Designing a minibinder against L-rhamnose mutarotase

The target is a bacterial L-rhamnose mutarotase, an enzyme that interconverts the alpha and beta forms of the sugar L-rhamnose.

Target sequence, which may be one domain of the protein: MKSMSPVGSVLKLRPNCYEEYKRRHDGLWPELADLMRENGINMVIYRFEDFIFCYGTAPSDEMWERVNRHSISQRWNEYMKDVLETDKEGKLIVHRLNQAFCFGDFP

Starting binder, 66 residues long: GLSPSERLLQEAAETLRRAAERGELEIVADWEPTDEEIVNMFAAYLAAGAAKPGKPVLTFPPRPKQ

The two are predicted to dock like this:
Amino acid sequence: MKSMSPVGSVLKLRPNCYEEYKRRHDGLWPELADLMRENGINMVIYRFEDFIFCYGTAPSDEMWERVNRHSISQRWNEYMKDVLETDKEGKLIVHRLNQAFCFGDFP
Amino acid sequence: GLSPSERLLQEAAETLRRAAERGELEIVADWEPTDEEIVNMFAAYLAAGAAKPGKPVLTFPPRPKQ
């Protein structure tokens, strides 16, 4: 069965942090890349000014959950907190986007 | 008020509106889109891979009547 679980989100960069944000992604940790590949994750990230727009897909919500709960993902999120805005509890601020329309090969 | 996620949405929408005022993108609508509508339309533009030559154009269809 070919069902896909899309996720769209927006985050905000800390001031002057895009170049470091990109450098970290260009050097994505191999263990994290392996985890994503093993769970069928596809992801593209776009920048506009201080905002990061992320779109990803997985074969199911379960695959997202496996990736998101894995310790390497949690360590990556902790690592990224000094280039992305966090709330007063120190958690990354993420706005989940509602998919309004999908046509063609997009899930 | 607003949660951190809601403030982020508001800031992103404001950024896009200001970019439109500067002519760096265009918002075409017969009505005033909400913050969420603007940000969602821009995200849809990006996700479609619409890196077409020229500036982004966010076209909102007329609202359904009533």

The site lies across the target's strands, which carry Val10, Lys12, Tyr46, Phe48, Phe51, Phe53 and Tyr55, and nearby loops, which include Glu49 and the stretch from Ile93 to Phe106. The binder faces it with two helices. Every structure and binding outcome here comes from prediction, and nothing has been measured. Each step makes one or more swaps in the parent, the best design so far, and is judged against it.

1. What happens with Ala47Ile, in the binder's second helix, where alanine only grazes the target's Phe106? Predicted binding is improved, and this design becomes the parent. Isoleucine rests against the target's Tyr55 and Phe106, so the larger hydrophobic side chain probably covers aromatic surface that a methyl group can hardly reach.

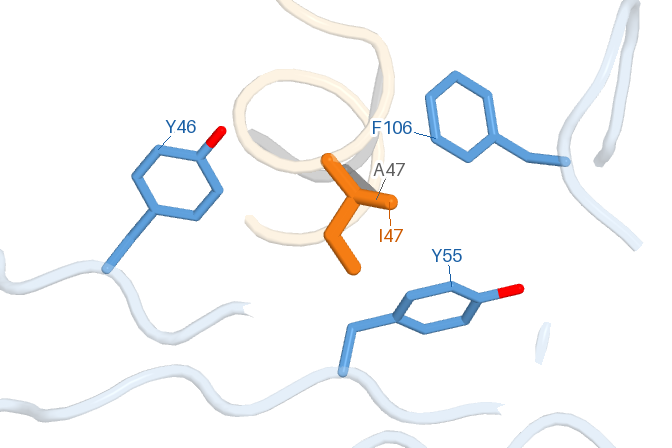
Ala47Ile beside the target's Tyr46, Tyr55 and Phe106, with the old side chain gray, the new one orange and target residues blue. Each close-up shows one of several predicted models, with close polar atoms joined by dashes; some don't hold up in repeat predictions, and the text doesn't count them.

2. How does Arg22Asp+Ala48Pro fare? Arg22, in the first helix, forms a salt bridge with the target's Glu49, while Ala48, in the second, brushes the target's Phe106. The pair reduces predicted binding, and the parent stays. Asp22 finds no lasting partner. Pro48 meets the target's Tyr46 and Phe106, and the backbone of binder Leu46 gains a hydrogen bond to that tyrosine. The lost salt bridge or a helix strained by proline could outweigh these gains, but the two swaps cannot be separated.

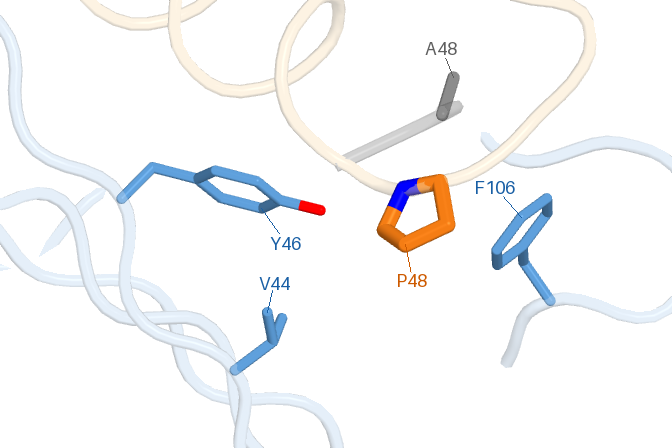
Ala48Pro with the target's Val44, Tyr46 and Phe106.

3. What about Leu46Thr, where the second helix lays a leucine against the target's Tyr46 and Phe53? Predicted binding is greatly reduced, and the swap is dropped. The binder can no longer be placed on the target with confidence, so no new contacts can be described. A plausible reading is that these rings need more hydrophobic bulk than the small, polar threonine offers.

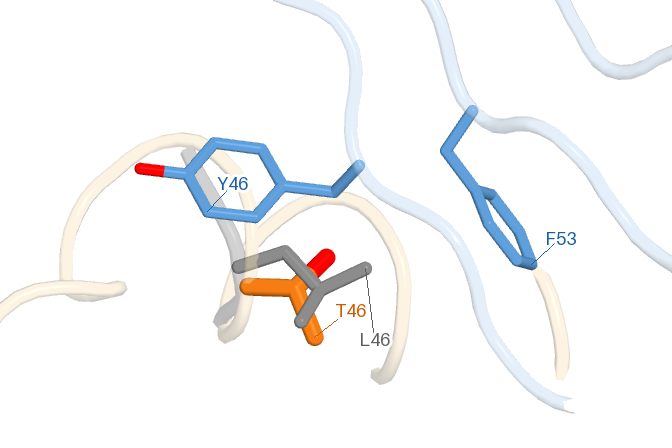
Leu46Thr with the target's Tyr46 and Phe53.

4. What does a negative charge do in Asn40Asp? This asparagine of the second helix makes only glancing contact with the target's Leu97 and Asn98. The swap improves predicted binding and is carried forward. Aspartate sits against the target's Asn98 and hydrogen-bonds to both its backbone and its side chain. A carboxylate is a strong hydrogen-bond acceptor, which likely suits the donors on this loop.

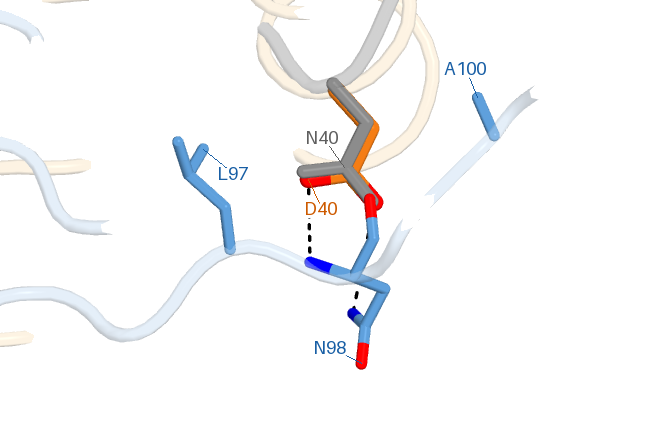
Asn40Asp with the target's Leu97, Asn98 and Ala100.

5. Does Glu24Asp matter, given that this loop glutamate of the binder lies near the like charge of the target's Glu49? Predicted binding is essentially unchanged, so the parent keeps glutamate. The shorter aspartate has no steady contact with the target. Drawing the charge back brings no evident benefit, which suggests that the repulsion is mild.

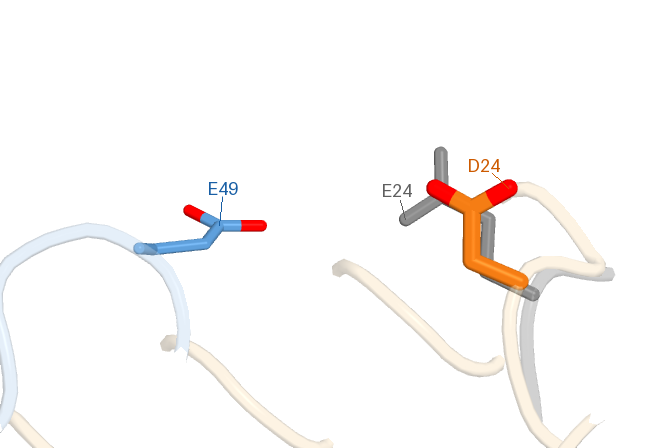
Glu24Asp with the target's Glu49.

6. And what comes of Glu24Arg+Asp40Leu? Glu24 is that same neighbour of the target's Glu49, and Asp40 is hydrogen-bonded to the target's Asn98. Here predicted binding is sharply reduced, and neither swap is kept. Arg24 forms a salt bridge with Glu49, but binder Arg22 loses its own, so one bridge merely replaces another. Leu40 lies against the target's Leu97 and Ala100, and the backbone of binder Ser5 gains a hydrogen bond to the target's His95. Losing the bonds to Asn98 is a likely cause, consistent with step 4, although neither swap is tested alone.

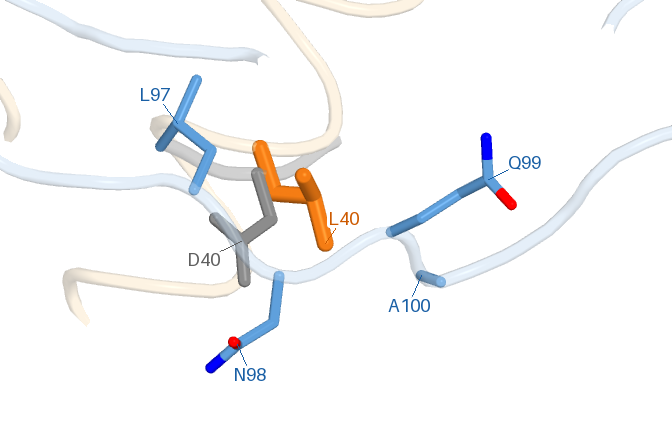
Asp40Leu with the target's Leu97, Asn98, Gln99 and Ala100.

7. What follows from Glu11Leu in the first helix? The glutamate forms a salt bridge with the target's Lys12, leans on its Phe51 and lies near its similarly charged Glu85. Predicted binding stays about level, and the parent stands. Leucine makes nonpolar contact with Lys12 and Phe51. Perhaps the attraction and repulsion felt by glutamate roughly cancel, so removing both costs little.

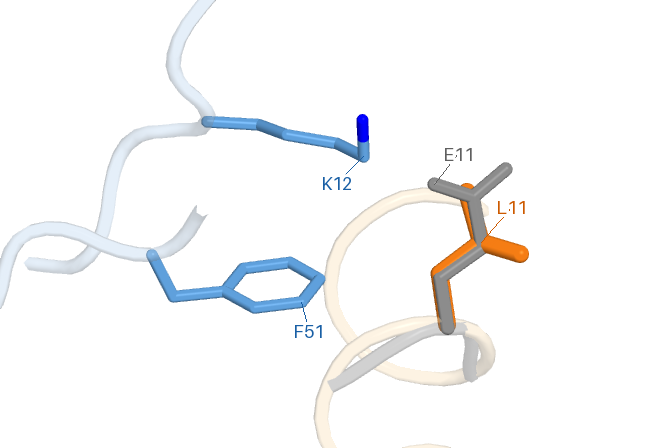
Glu11Leu with the target's Lys12 and Phe51.

8. How does the second helix take Ala44Ser, at an alanine just within reach of the target's Phe101? There is no real change in predicted binding, and alanine stays. Serine touches the ring just as lightly, and its hydroxyl appears to find no partner on the target.

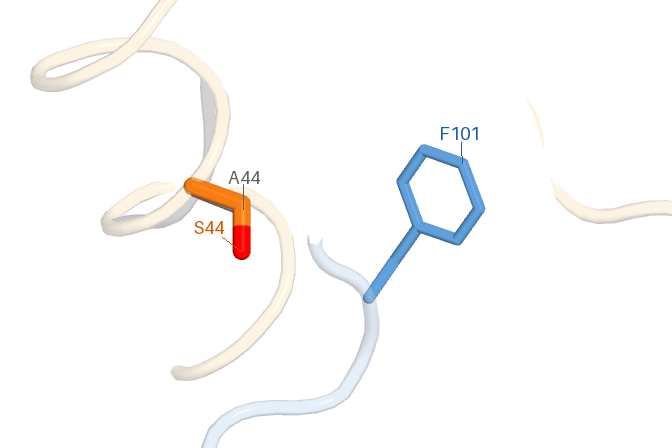
Ala44Ser with the target's Phe101.

9. What does Leu46Ile do at the binder leucine that covers the target's Tyr46 and Phe53? It leaves predicted binding about the same and is not adopted. Isoleucine covers the same rings. Like threonine, it branches at the beta carbon, so the loss in step 3 probably reflects size or polarity more than branching.

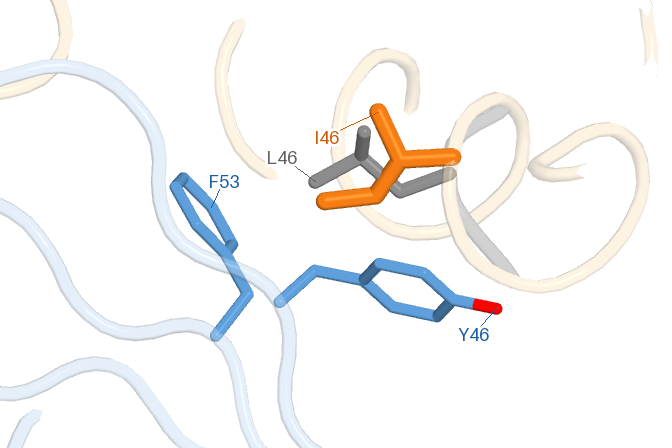
Leu46Ile with the target's Tyr46 and Phe53.

10. What is the effect of Ala12Val, where the first helix sets an alanine against the target's Phe51? Predicted binding holds steady, as does the parent. Valine still meets Phe51. Binder Leu8 gains contact with the target's His95, while binder Ala19 loses the target's Phe48. The helix may shift a little, trading contact at one end for contact at the other.

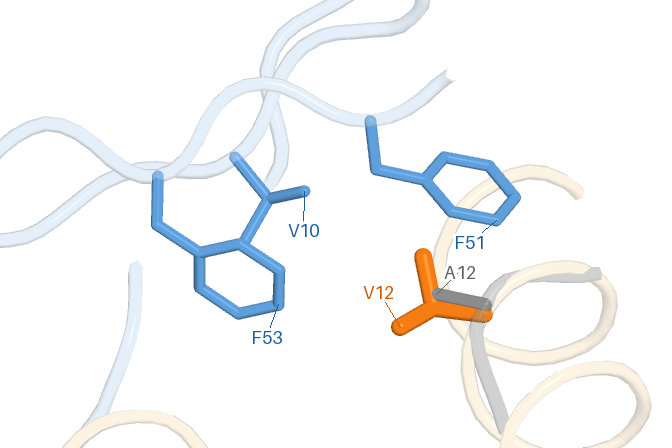
Ala12Val with the target's Val10, Phe51 and Phe53.

11. Where does Thr15Ala+Ala43His lead? Thr15, in the first helix, touches the target's Phe48, Glu49 and Phe51, and Ala43, in the second, touches the target's Phe53 and Leu97. Predicted binding is improved, and both swaps enter the parent. Ala15 retains only Phe51. His43 keeps the alanine's partners, reaches the target's Gly8 and Tyr55, and hydrogen-bonds to the backbone of its Cys54. Elsewhere, the backbone of binder Ser5 bonds to the target's His95, binder Ile47 gains the target's Tyr46, and binder Leu8 leaves Phe51. A ring that both fills space and bonds to a strand is an appealing explanation, but the credit belongs to the pair.

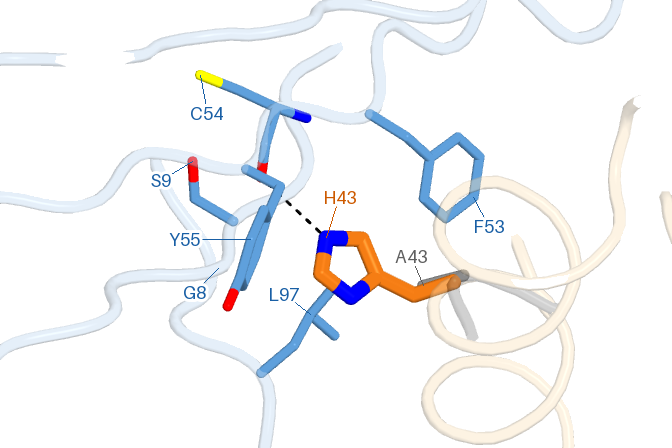
Ala43His with the target's Gly8, Ser9, Phe53, Cys54, Tyr55 and Leu97.

12. In this parent, what does Glu11Thr do? The glutamate still pairs with the target's Lys12, touches its Phe51 and sits near its Glu85. Predicted binding is much as before, so the swap is set aside. Threonine only skims Lys12 and Phe51, suggesting that even close packing is dispensable here.

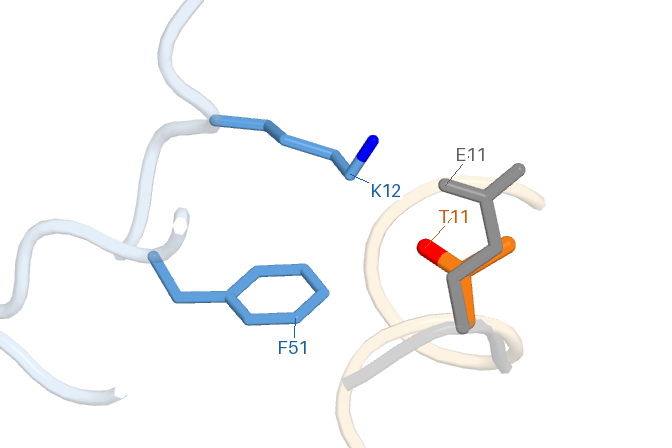
Glu11Thr with the target's Lys12 and Phe51.

13. What if both helices change, with Leu9Met+Glu36Tyr? Leu9 rests on the target's His95, and Glu36 hydrogen-bonds to the target's Asn98. Together they leave predicted binding about unchanged, and the parent is retained. Met9 spans the target's His95 and Leu97, Tyr36 moves onto His95, and binder Leu8 regains the target's Phe51. However, binder Ser5 loses its bond to the backbone of the target's Val94 and its own backbone bond to His95, and binder Asp40 loses its bond to the Asn98 side chain. Added packing seems to offset the lost hydrogen bonds.

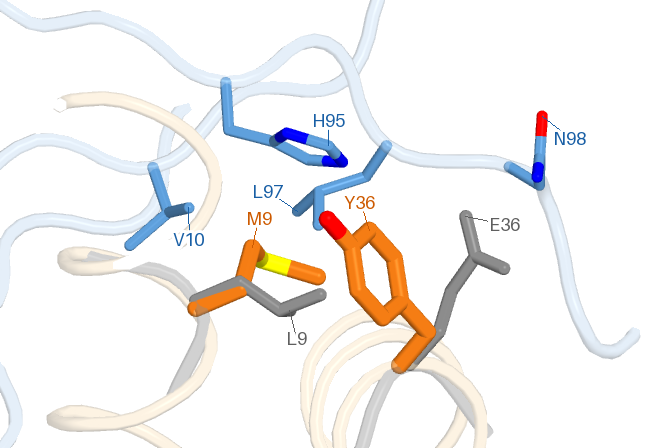
Leu9Met+Glu36Tyr with the target's Val10, His95, Leu97 and Asn98.

14. What does reversing a charge do, as in Glu11Lys, at the glutamate that lies by the target's Lys12, Phe51 and Glu85? No clear difference appears in predicted binding, and glutamate remains. Lysine lies along Lys12 and Phe51 without forming a salt bridge to Glu85. Charge at this position apparently counts for little.

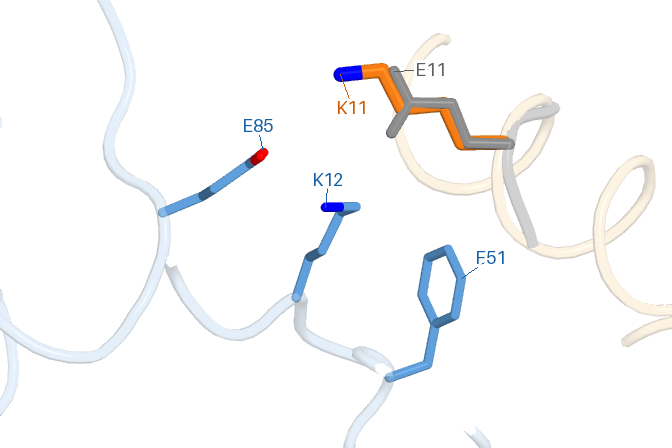
Glu11Lys with the target's Lys12, Phe51 and Glu85.

15. How do two larger side chains fare in Leu16Trp+Ala48Met? Leu16, in the first helix, packs against the target's Phe48, while binder Ala48 has no lasting target contact in this parent. Predicted binding is reduced by a wide margin, and both swaps are discarded. Trp16 still meets Phe48, and Met48 reaches the target's Phe101, Phe103 and Phe106. These contacts do not explain the loss. Either side chain might disturb how the helices sit, but that is conjecture.

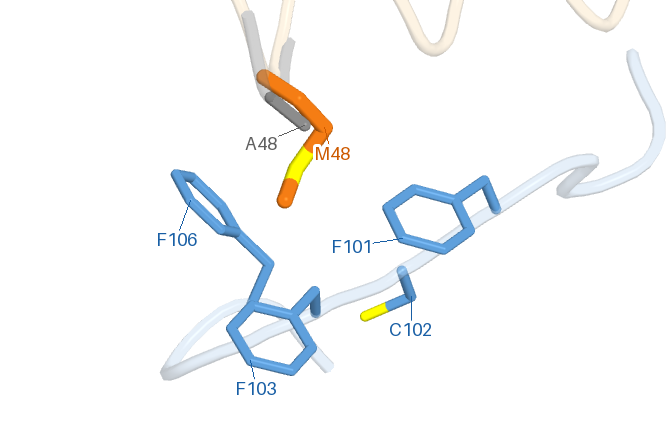
Ala48Met with the target's Phe101, Cys102, Phe103 and Phe106.

16. What does Glu11Val bring, in place of the glutamate bridged to the target's Lys12 and close to its Phe51 and Glu85? Predicted binding is effectively unchanged, and the parent stays. Valine touches only Phe51. With leucine, threonine, lysine and valine all faring like glutamate, this position seems to contribute little.

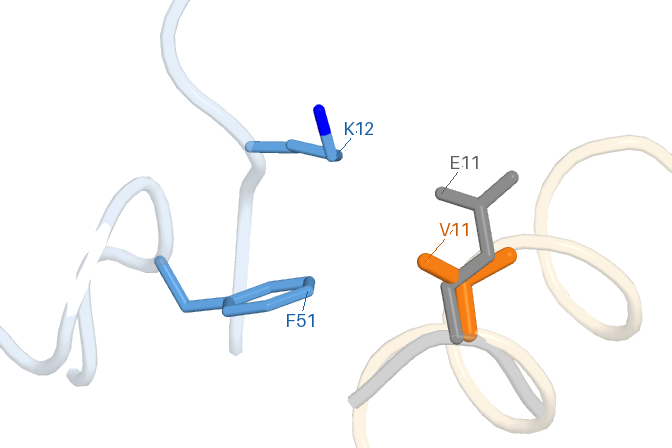
Glu11Val with the target's Lys12 and Phe51.

The best design is the one from step 11, which carries Thr15Ala+Asn40Asp+Ala43His+Ile47 in place of the starting Thr15, Asn40, Ala43 and Ala47. Its predicted binding is greatly improved over the start, and its interface is modelled with confidence.

Final binder sequence: GLSPSERLLQEAAEALRRAAERGELEIVADWEPTDEEIVDMFHAYLIAGAAKPGKPVLTFPPRPKQ

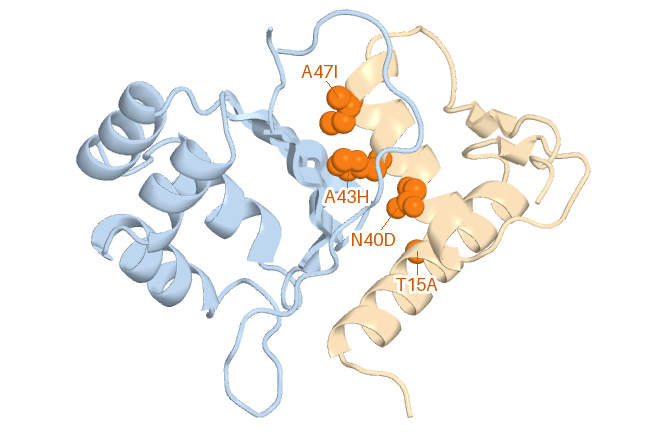
The whole final complex, with the target pale blue, the binder pale orange and the side chains that differ from the start as orange spheres.

So what does this target want? The predictions favor a second helix that covers its aromatic residues and hydrogen-bonds alongside them. That means leucine or isoleucine at binder position 46 against the target's Tyr46 and Phe53, isoleucine at 47 against its Tyr55 and Phe106, and aspartate at 40 for its Asn98. Histidine at 43, bonded to the target's Cys54 backbone, is favored together with alanine at 15. In the first helix, the best model retains Ser5 at the target's Val94 and His95, Leu16 on its Phe48 and Arg22 paired with its Glu49, though none is tested alone. Binder position 11 accepts varied chemistry, and conservative swaps at 12, 24 and 44 make little difference.

The predictions argue against threonine at binder position 46, and against the pairs Arg22Asp+Ala48Pro, Glu24Arg+Asp40Leu and Leu16Trp+Ala48Met. Each of those pairs makes new contacts yet reduces predicted binding, so a new contact has to be weighed against what it may displace.